# Design review: a nanobody against a Roadblock/LAMTOR2 domain protein

The binder covers a surface made of a short, largely hydrophobic helical stretch, the loops around it and one arginine from a strand. The target is a Roadblock/LAMTOR2 domain-containing protein from a Candidatus Lokiarchaeota archaeon, and the binder is a 115-residue nanobody. All structures and effects described here are computed, with predicted complexes judged at their interface, and none is measured.

Target sequence: MKDVINSTQICNFLDDVEHNFPNFVAAVISDSDGLPIGSKIPKGFQYQENILALEAITREKGFLENSNYIKVKVALNEDKSVRLLLLLNKPKNYLNGFKNLKRIVQRQMLF

Starting nanobody: EVQLVESGGGLVQTGDSLRLSCAASGSTSGISIMAWFRQAPGKQRELVARVGRSGSADYADFAKVRFTISRDTAKQTVYLQMSSLRPEDTAVYYCAVIRSETLYWGQGTQVTVSS

Folding the sequences together gives this model.
């Protein structure tokens, strides 16, 4: 009998993923046929779960036309039959963010 | 490389049926997903239906009742049987295939449904 993953376990996993990415937008877990297993998608998002599940099983260029999101695609098991798509906002100021942090640290007098 | 050739589009009347075909050629081993998308003028391209290697199919809500996707693995061909067509089904219909995680698109075939 194959392992059964319940919706609570999937939600907890996706919550953990979200908490590790301040620029988190959406995530979908997909099987090898592109069928969604679970997701965390904001209401009114321009891409629906089924498209994101298909995107999760493509290697590079996929179904999300003209997307400005960072797309992270990860296999969740050894045979790659379960895939994660993670969408993140692109921080336009990657370099500015680190420069700002350096300035904030240099200017603070708390420590 | 995969080449996709769509056929079966055309001008029909409300209530008619059409069958779209998409034949894959070239390096067709390893095709996992075959799918149909559509794009109406001024709208975002949207999934209609897809079918996996196992024969499992999934449909957009608008397509669940009136459309049927099927796959002939021997011919590496995917079909979309469309029934009870309505003017809002007017769009360019695109075939899509995932082979070894690479996405390929067909050129599209126009379906126009007159009232």
């Amino acid at each position: 009998m194959k392992d059964v993953i319940n919706s609570t376990q999937i939600c907890n996993f996706l919550d953990d993923v979200e908490h590790n990415f301040p620029n988190f937008v959406a995530a979908v877990i997909s099987d090898s046929d592109g069928l969604p297993i679970g997701s965390k998608i904001p209401k009114g998002f321009q891409y629906q779960e089924n498209i994101l599940a298909l995107e999760a099983i493509t290697r590079e260029k996929g179904f999300l036309e003209n997307s400005n999101y960072i797309k992270v695609k990860v296999a969740l098991n050894e045979d790659k039959s379960v895939r994660l798509l993670l969408l993140l906002n692109k921080p336009k100021n990657y370099l500015n963010g680190f420069k700002n942090l350096k300035r904030i640290v240099q200017r603070q007098m708390l420590f | 490389e995969v080449q996709l050739v769509e056929s079966g589009g055309g001008l029909v009347q409300t209530g008619d049926s059409l069958r779209l075909s998409c034949a894959a050629s070239g390096s067709t081993s390893g095709i996992s997903i075959m799918a149909w998308f559509r794009q109406a003028p001024g709208k975002q391209r949207e999934l209609v239906a897809r079918v996996g290697r196992s024969g499992s199919a999934d449909y957009a809500d608008f397509a669940k009742v009136r459309f049927t996707i099927s796959r002939d693995t021997a011919k590496q061909t995917v079909y979309l049987q469309m029934s009870s067509l309505r003017p809002e089904d007017t769009a360019v219909y695109y075939c899509a295939v995932i082979r070894s995680e690479t996405l390929y698109w067909g050129q599209g075939t126009q379906v126009t449904v007159s009232s």

Numbering is sequential along each chain, not by an antibody scheme. At the start, the binder's framework residues Phe37, Leu47 and Trp105 together cover target Asn50, Ile51, Leu54 and Phe63. CDR2 faces target Asp33 and Leu35, while CDR3 runs along target Ile57 to Phe63. Each step mutates the incumbent, the best binder so far, and is compared with it.

## 1. Positions 102 and 103

With the starting design as the baseline, threonine 102 to aspartate and leucine 103 to alanine, both in CDR3, raise predicted affinity. Thr102 hydrogen-bonds to target Arg59, whereas Asp102 bonds to the backbone of target Glu60 and Lys61 and rests against Lys61. Ala103 keeps the leucine's contact with target Gly62 and Phe63 and adds a backbone-to-backbone hydrogen bond with Lys61. A smaller side chain may let the two main chains meet, though the effects are not separated. Both mutations carry forward.

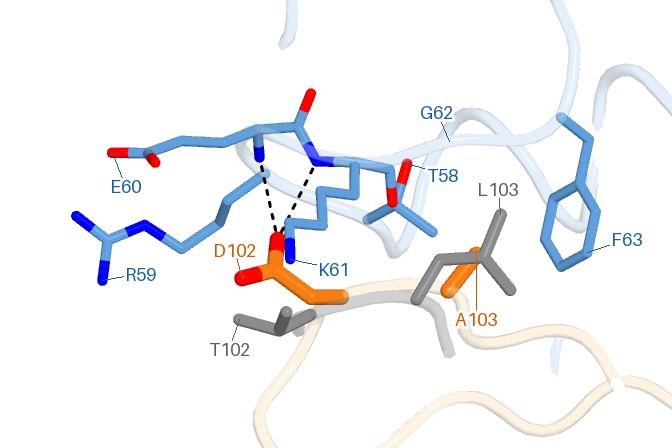
Threonine 102 to aspartate and leucine 103 to alanine beside target Thr58 to Phe63, with old side chains gray, new ones orange and target residues blue. In every panel, a dashed line is a polar contact in that particular model; the text goes by what most predictions agree on, which may be fewer bonds.

## 2. Positions 102 and 103

The variant with aspartate 102 to glutamine and alanine 103 to tryptophan is predicted to be strongly affinity-lowering. Gln102 only grazes target Glu60 and Lys61. Trp103 reaches target Leu54 and Thr58 but gives up the Lys61 backbone bond, and both it and binder Ile98 lose target Phe63. The large ring seems to displace CDR3.

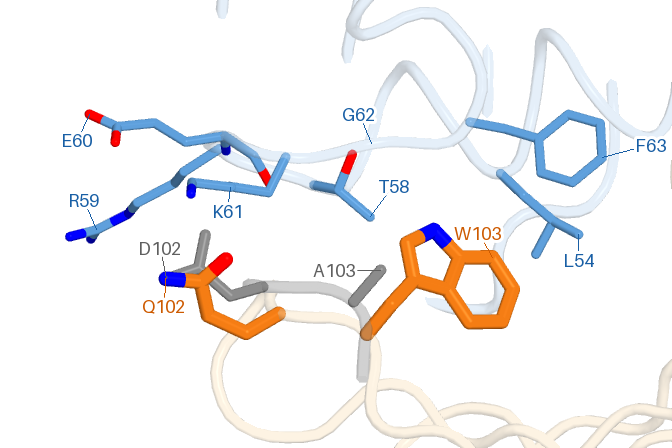
Aspartate 102 to glutamine and alanine 103 to tryptophan near target Leu54 and Thr58 to Phe63.

## 3. Positions 103 and 104

Should the binder carry alanine 103 to tyrosine and tyrosine 104 to methionine, its predicted affinity will fall sharply. The model cannot place this variant reliably, so new contacts are unknown. Tyr104 only brushes target Lys61 in the incumbent, which makes a ring at the close-fitting position 103 the likelier suspect.

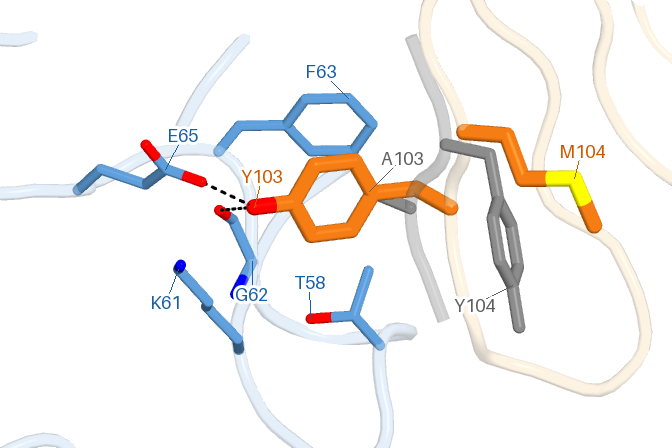
Alanine 103 to tyrosine and tyrosine 104 to methionine near target Lys61, Gly62 and Phe63.

## 4. Positions 52 and 54

Against the incumbent, glycine 52 to alanine and serine 54 to threonine, both in CDR2, raise predicted affinity. Gly52 has no lasting target contact, while Ala52 sets its methyl group against target Asp33. Position 54 skims Asp33 both before and after. Filling a small gap is a plausible explanation, but the gain belongs to the pair, and both join the incumbent.

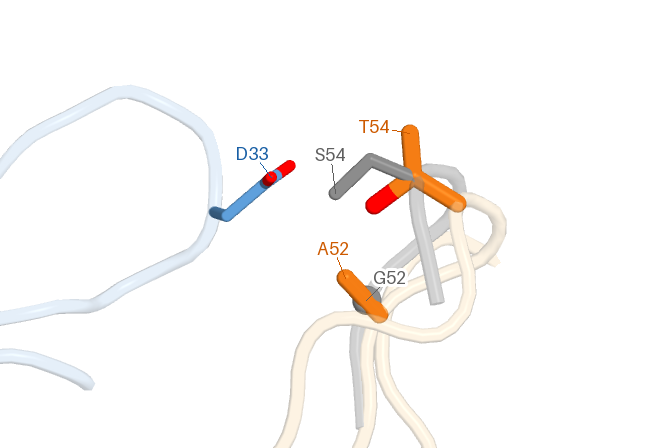
Glycine 52 to alanine and serine 54 to threonine beside target Asp33.

## 5. Positions 98 and 103

The variant with isoleucine 98 to phenylalanine and alanine 103 to tyrosine is computed to be strongly affinity-lowering. No dependable binding arrangement emerges. In the incumbent, Ile98 lies against target Ile57, Thr58 and Phe63, and Ala103 shares Phe63, so two added rings may overcrowd one patch.

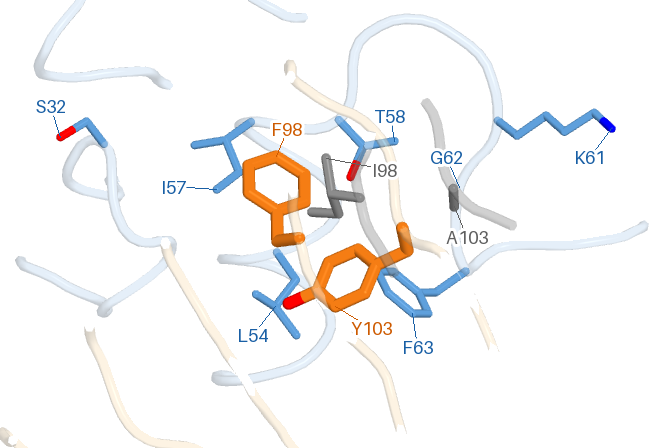
Isoleucine 98 to phenylalanine and alanine 103 to tyrosine near target Ile57, Thr58, Gly62 and Phe63.

## 6. Positions 33 and 101

Should the binder carry isoleucine 33 to tyrosine and glutamate 101 to glutamine, its modelled affinity will drop steeply. Its placement is again uncertain. Ile33, in CDR1, sits against target Asp33, and Glu101 forms a backbone bond with target Arg59 and a salt bridge with target Arg83. Neutral glutamine cannot keep that bridge, although the bulky tyrosine could also be responsible.

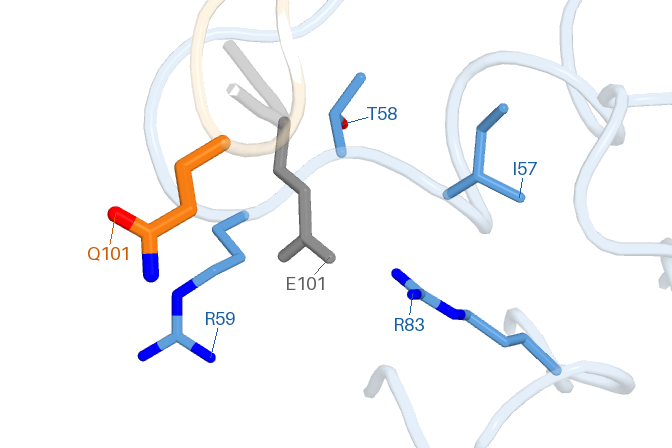
Glutamate 101 to glutamine, laid onto the earlier design's pose, near target Arg59 and Arg83.

## 7. Positions 58 and 103

Relative to the incumbent, aspartate 58 to glutamine and alanine 103 to glutamate greatly lower predicted affinity. Position 58, in CDR2, keeps touching target Leu35. Glu103 hydrogen-bonds to the backbone of target Gly62 but loses the Lys61 backbone bond, and binder Asp102 leaves target Glu60 and Lys61 for a salt bridge with Arg59. New bonds from binder Arg45 and Ser100 apparently do not compensate.

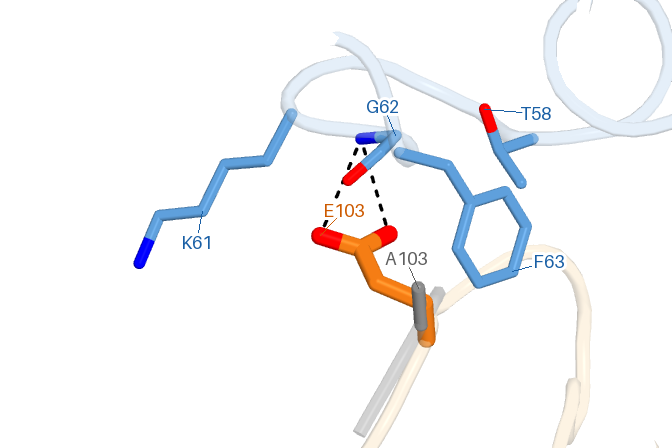
Alanine 103 to glutamate near target Lys61, Gly62 and Phe63.

## 8. Positions 102 and 103

The variant with aspartate 102 to threonine and alanine 103 to leucine is expected to be strongly affinity-lowering. It restores the starting CDR3. Thr102 scarcely reaches target Arg59, and Leu103 still covers target Gly62 and Phe63, but the bonds to the backbone of Glu60 and Lys61 vanish. That supports their importance, even though Asp102 sits near the like charge of target Glu60.

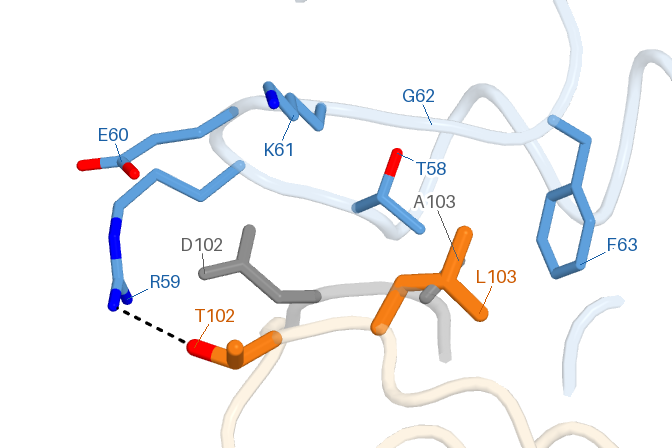
Aspartate 102 to threonine and alanine 103 to leucine beside target Thr58 to Phe63.

## 9. Positions 54 and 103

Should the binder carry threonine 54 to serine and alanine 103 to leucine, its predicted affinity will fall. Ser54 gains a hydrogen bond to target Asp33, but Leu103 loses the backbone bond to target Lys61. Binder Asp102, though unchanged, again trades target Glu60 and Lys61 for Arg59, which suggests that its backbone bonds depend on a small neighbour at 103.

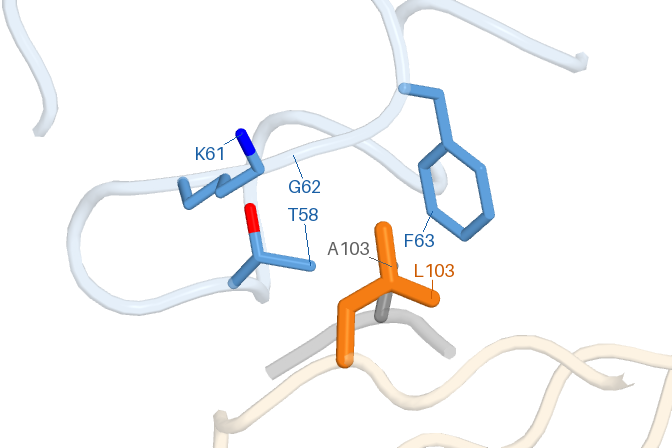
Alanine 103 to leucine near target Lys61, Gly62 and Phe63.

## 10. Positions 33 and 50

With the incumbent as the baseline, isoleucine 33 to proline and arginine 50 to lysine lower computed affinity substantially. Pro33 only skims target Asp33, which isoleucine rests against. Arg50, in CDR2, bonds to the backbone of target Asp33 and lies on Leu35 and Leu54, while Lys50 bonds to the Gly34 backbone and loses Leu35. The charge is preserved, so shape probably matters at one or both sites.

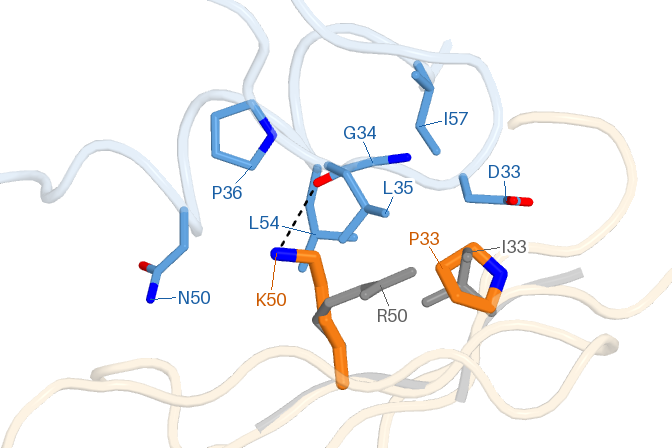
Isoleucine 33 to proline and arginine 50 to lysine near target Asp33, Gly34, Leu35 and Leu54.

## 11. Positions 33 and 102

The variant with isoleucine 33 to glutamate and aspartate 102 to tyrosine is predicted to be strongly affinity-lowering. The model finds no convincing way to seat it. Glu33 would bring a negative charge toward target Asp33, and Tyr102 removes the carboxylate that engages the backbone of target Glu60 and Lys61. Either could account for the loss.

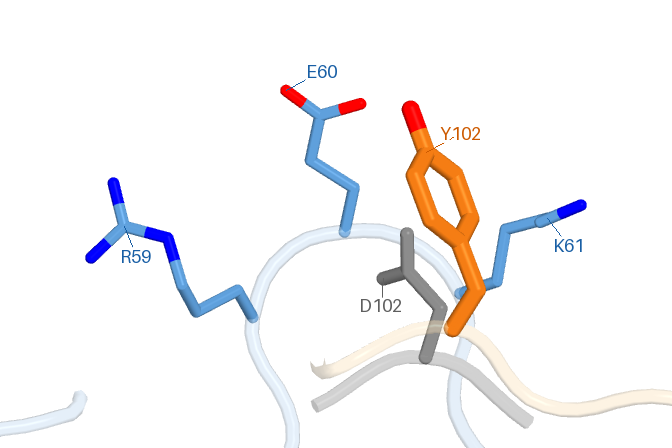
Aspartate 102 to tyrosine, laid onto the earlier design's pose, near target Arg59, Glu60 and Lys61.

## 12. Positions 59 and 104

Should the binder carry tyrosine 59 to phenylalanine and tyrosine 104 to phenylalanine, its predicted affinity will hold roughly steady. With or without their hydroxyl groups, these rings make only glancing contact with target Asn50 and Lys61, respectively. The hydroxyls appear dispensable, and the incumbent stays.

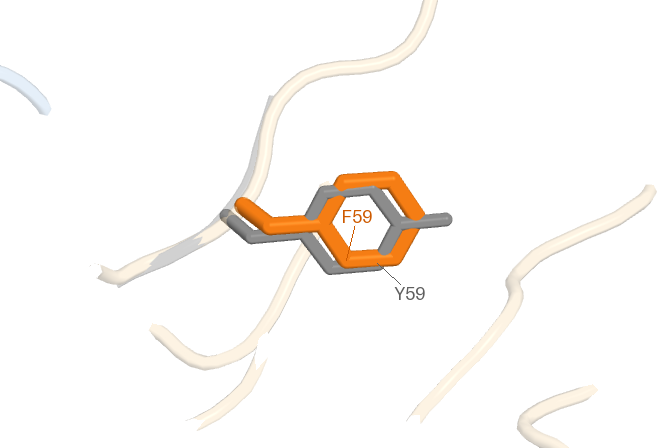
Tyrosine 59 to phenylalanine, with no target residue close enough to be drawn.

## 13. Positions 54 and 98

Against the incumbent, threonine 54 to arginine and isoleucine 98 to phenylalanine markedly lower modelled affinity. Arg54 finds no lasting partner, despite the negative target Asp33 that threonine brushes. Phe98 touches the same target Ile57, Thr58 and Phe63 as isoleucine. The contacts do not explain so large a loss.

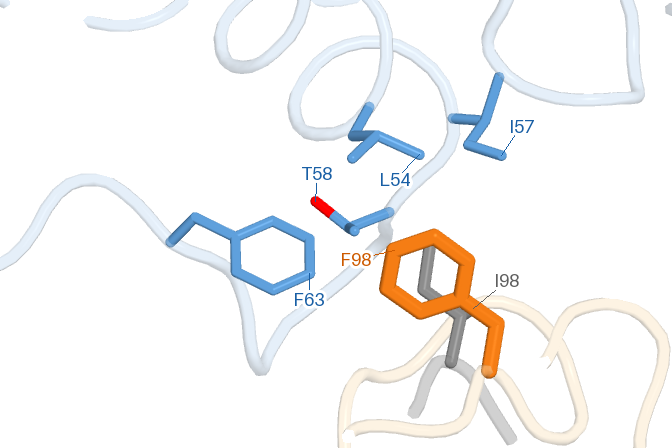
Isoleucine 98 to phenylalanine near target Leu54, Ile57, Thr58 and Phe63.

## 14. Positions 96 and 102

The variant with alanine 96 to serine and aspartate 102 to glutamate is computed to be about affinity-preserving. Position 96 remains at the fringe of target Phe63. Glu102 keeps the bonds to the backbone of target Glu60 and Lys61, and binder Glu101 gains a salt bridge with target Arg59. Either acid seems to serve at 102, and the incumbent is retained.

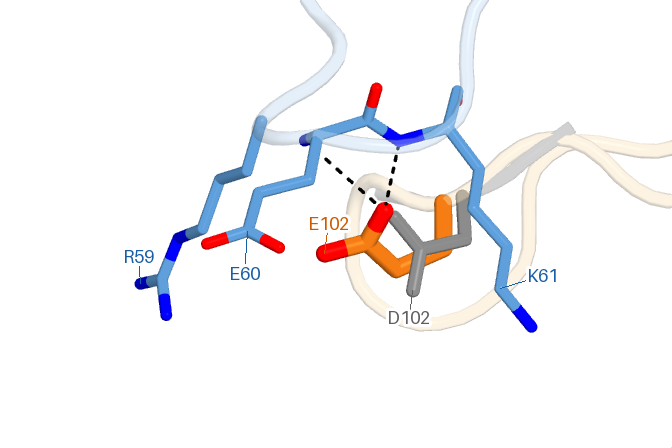
Aspartate 102 to glutamate beside target Arg59, Glu60 and Lys61.

## 15. Positions 33 and 59

Should the binder carry isoleucine 33 to proline and tyrosine 59 to arginine, its expected affinity will fall sharply. Pro33 again makes little contact with target Asp33, Arg59 of the binder loses tyrosine's light touch on target Asn50, and binder Asp58 comes off target Leu35. Proline is shared with step 10 and is a suspect, but is never tested alone.

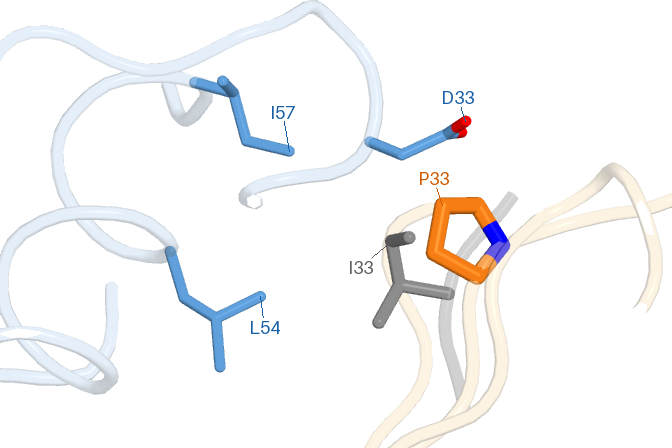
Isoleucine 33 to proline near target Asp33, Leu54 and Ile57.

## 16. Positions 57 and 99

Relative to the incumbent, alanine 57 to isoleucine in CDR2 and arginine 99 to lysine in CDR3 raise predicted affinity. Neither position holds a steady target contact before or after. Elsewhere, binder Ile33 gains target Ile57, and binder Thr54 and Ser56 settle against target Asp33, while binder Arg50 leaves target Leu35. The benefit is presumably indirect, perhaps through loop shape. Both mutations carry forward.

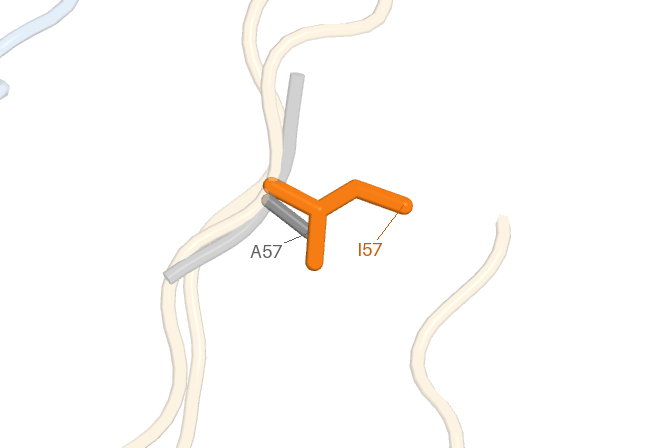
Alanine 57 to isoleucine, with no target residue close enough to be drawn.

## 17. Positions 58 and 98

The variant with aspartate 58 to threonine and isoleucine 98 to leucine is predicted to be roughly affinity-preserving. Thr58 of the binder rests on target Asn50, which aspartate only grazes. Leu98 keeps target Ile57 and Phe63 but loses target Thr58. Binder Ile33 shifts from target Ile57 to Leu54, and binder Arg45 gains a salt bridge with target Glu65. These exchanges seem to balance, and the incumbent stays.

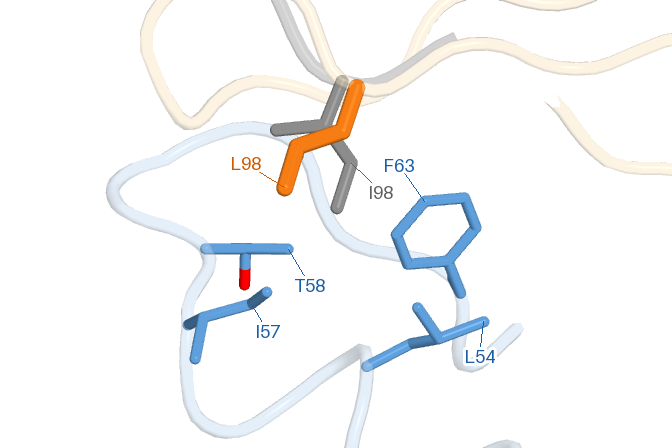
Isoleucine 98 to leucine near target Leu54, Ile57, Thr58 and Phe63.

## 18. Positions 52 and 103

Should the binder carry alanine 52 to tyrosine and alanine 103 to leucine, its computed affinity will drop steeply. No trustworthy complex is obtained. Other Leu103 designs can be placed, so suspicion falls on Tyr52, which puts a ring where a methyl group meets target Asp33.

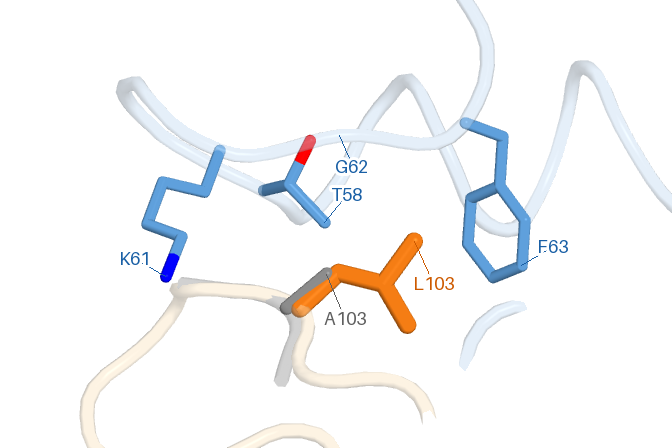
Alanine 103 to leucine near target Thr58, Lys61, Gly62 and Phe63.

## 19. Positions 52 and 58

With the incumbent as the baseline, alanine 52 to proline and aspartate 58 to glutamate lower predicted affinity. Pro52 still meets target Asp33, and binder Glu58 and Arg50 gain target Leu35. However, binder Thr54 loses its hydrogen bond to Asp33, binder Ile33 loses target Ile57, and binder Leu47 loses target Ile51. The binder seems to shift toward Leu35 at the helix's expense.

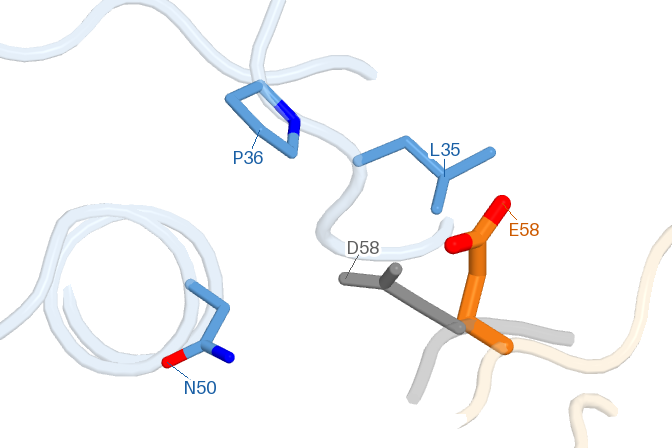
Aspartate 58 to glutamate near target Leu35, Pro36 and Asn50.

## What this target wants

The best design comes from step 16 and carries Ala52, Thr54, Ile57, Lys99, Asp102 and Ala103. It is predicted to bind far better than the start, with a confidently modelled interface.

Final nanobody: EVQLVESGGGLVQTGDSLRLSCAASGSTSGISIMAWFRQAPGKQRELVARVARTGSIDYADFAKVRFTISRDTAKQTVYLQMSSLRPEDTAVYYCAVIKSEDAYWGQGTQVTVSS

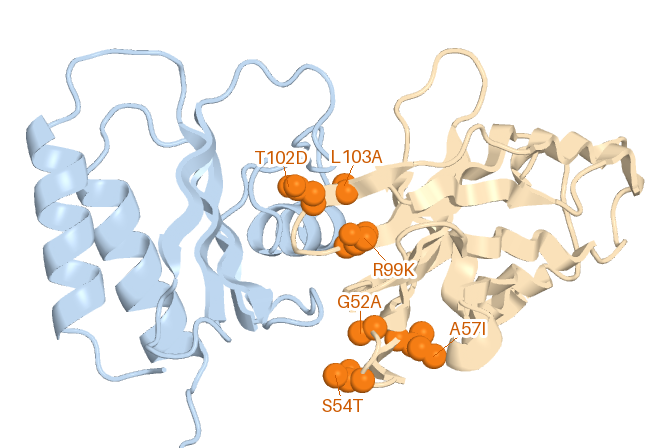
The whole final complex, with the target pale blue, the binder pale orange and the side chains that differ from the start as orange spheres.

The predictions favor a CDR3 that lies close along the backbone of target Arg59 to Lys61. That means alanine at binder 103, aspartate or glutamate at 102, and Glu101 kept for its salt bridge to target Arg83. Every larger replacement for Ala103 fares worse, though always alongside another mutation.

For target Ile51, Leu54, Ile57 and Phe63, the favored cover is hydrophobic: binder Ile33, isoleucine or leucine at 98, and the framework's Phe37, Leu47 and Trp105, which are never varied. Around target Asp33, the predictions favor binder Arg50 for its backbone bond, with compact Ala52 and Thr54 beside it. Binder Ile57 and Lys99 appear to help as a pair without steady contact.

Since mutations are tested in pairs, the cautions are inferences. Avoid aromatic rings at binder 33, 52, 98, 102 and 103, proline at 33 or 52, an acid at 33 and arginine at 54. Above all, the predictions disfavor trading the bonds to the target's Glu60 and Lys61 backbone for extra bulk or a new salt bridge.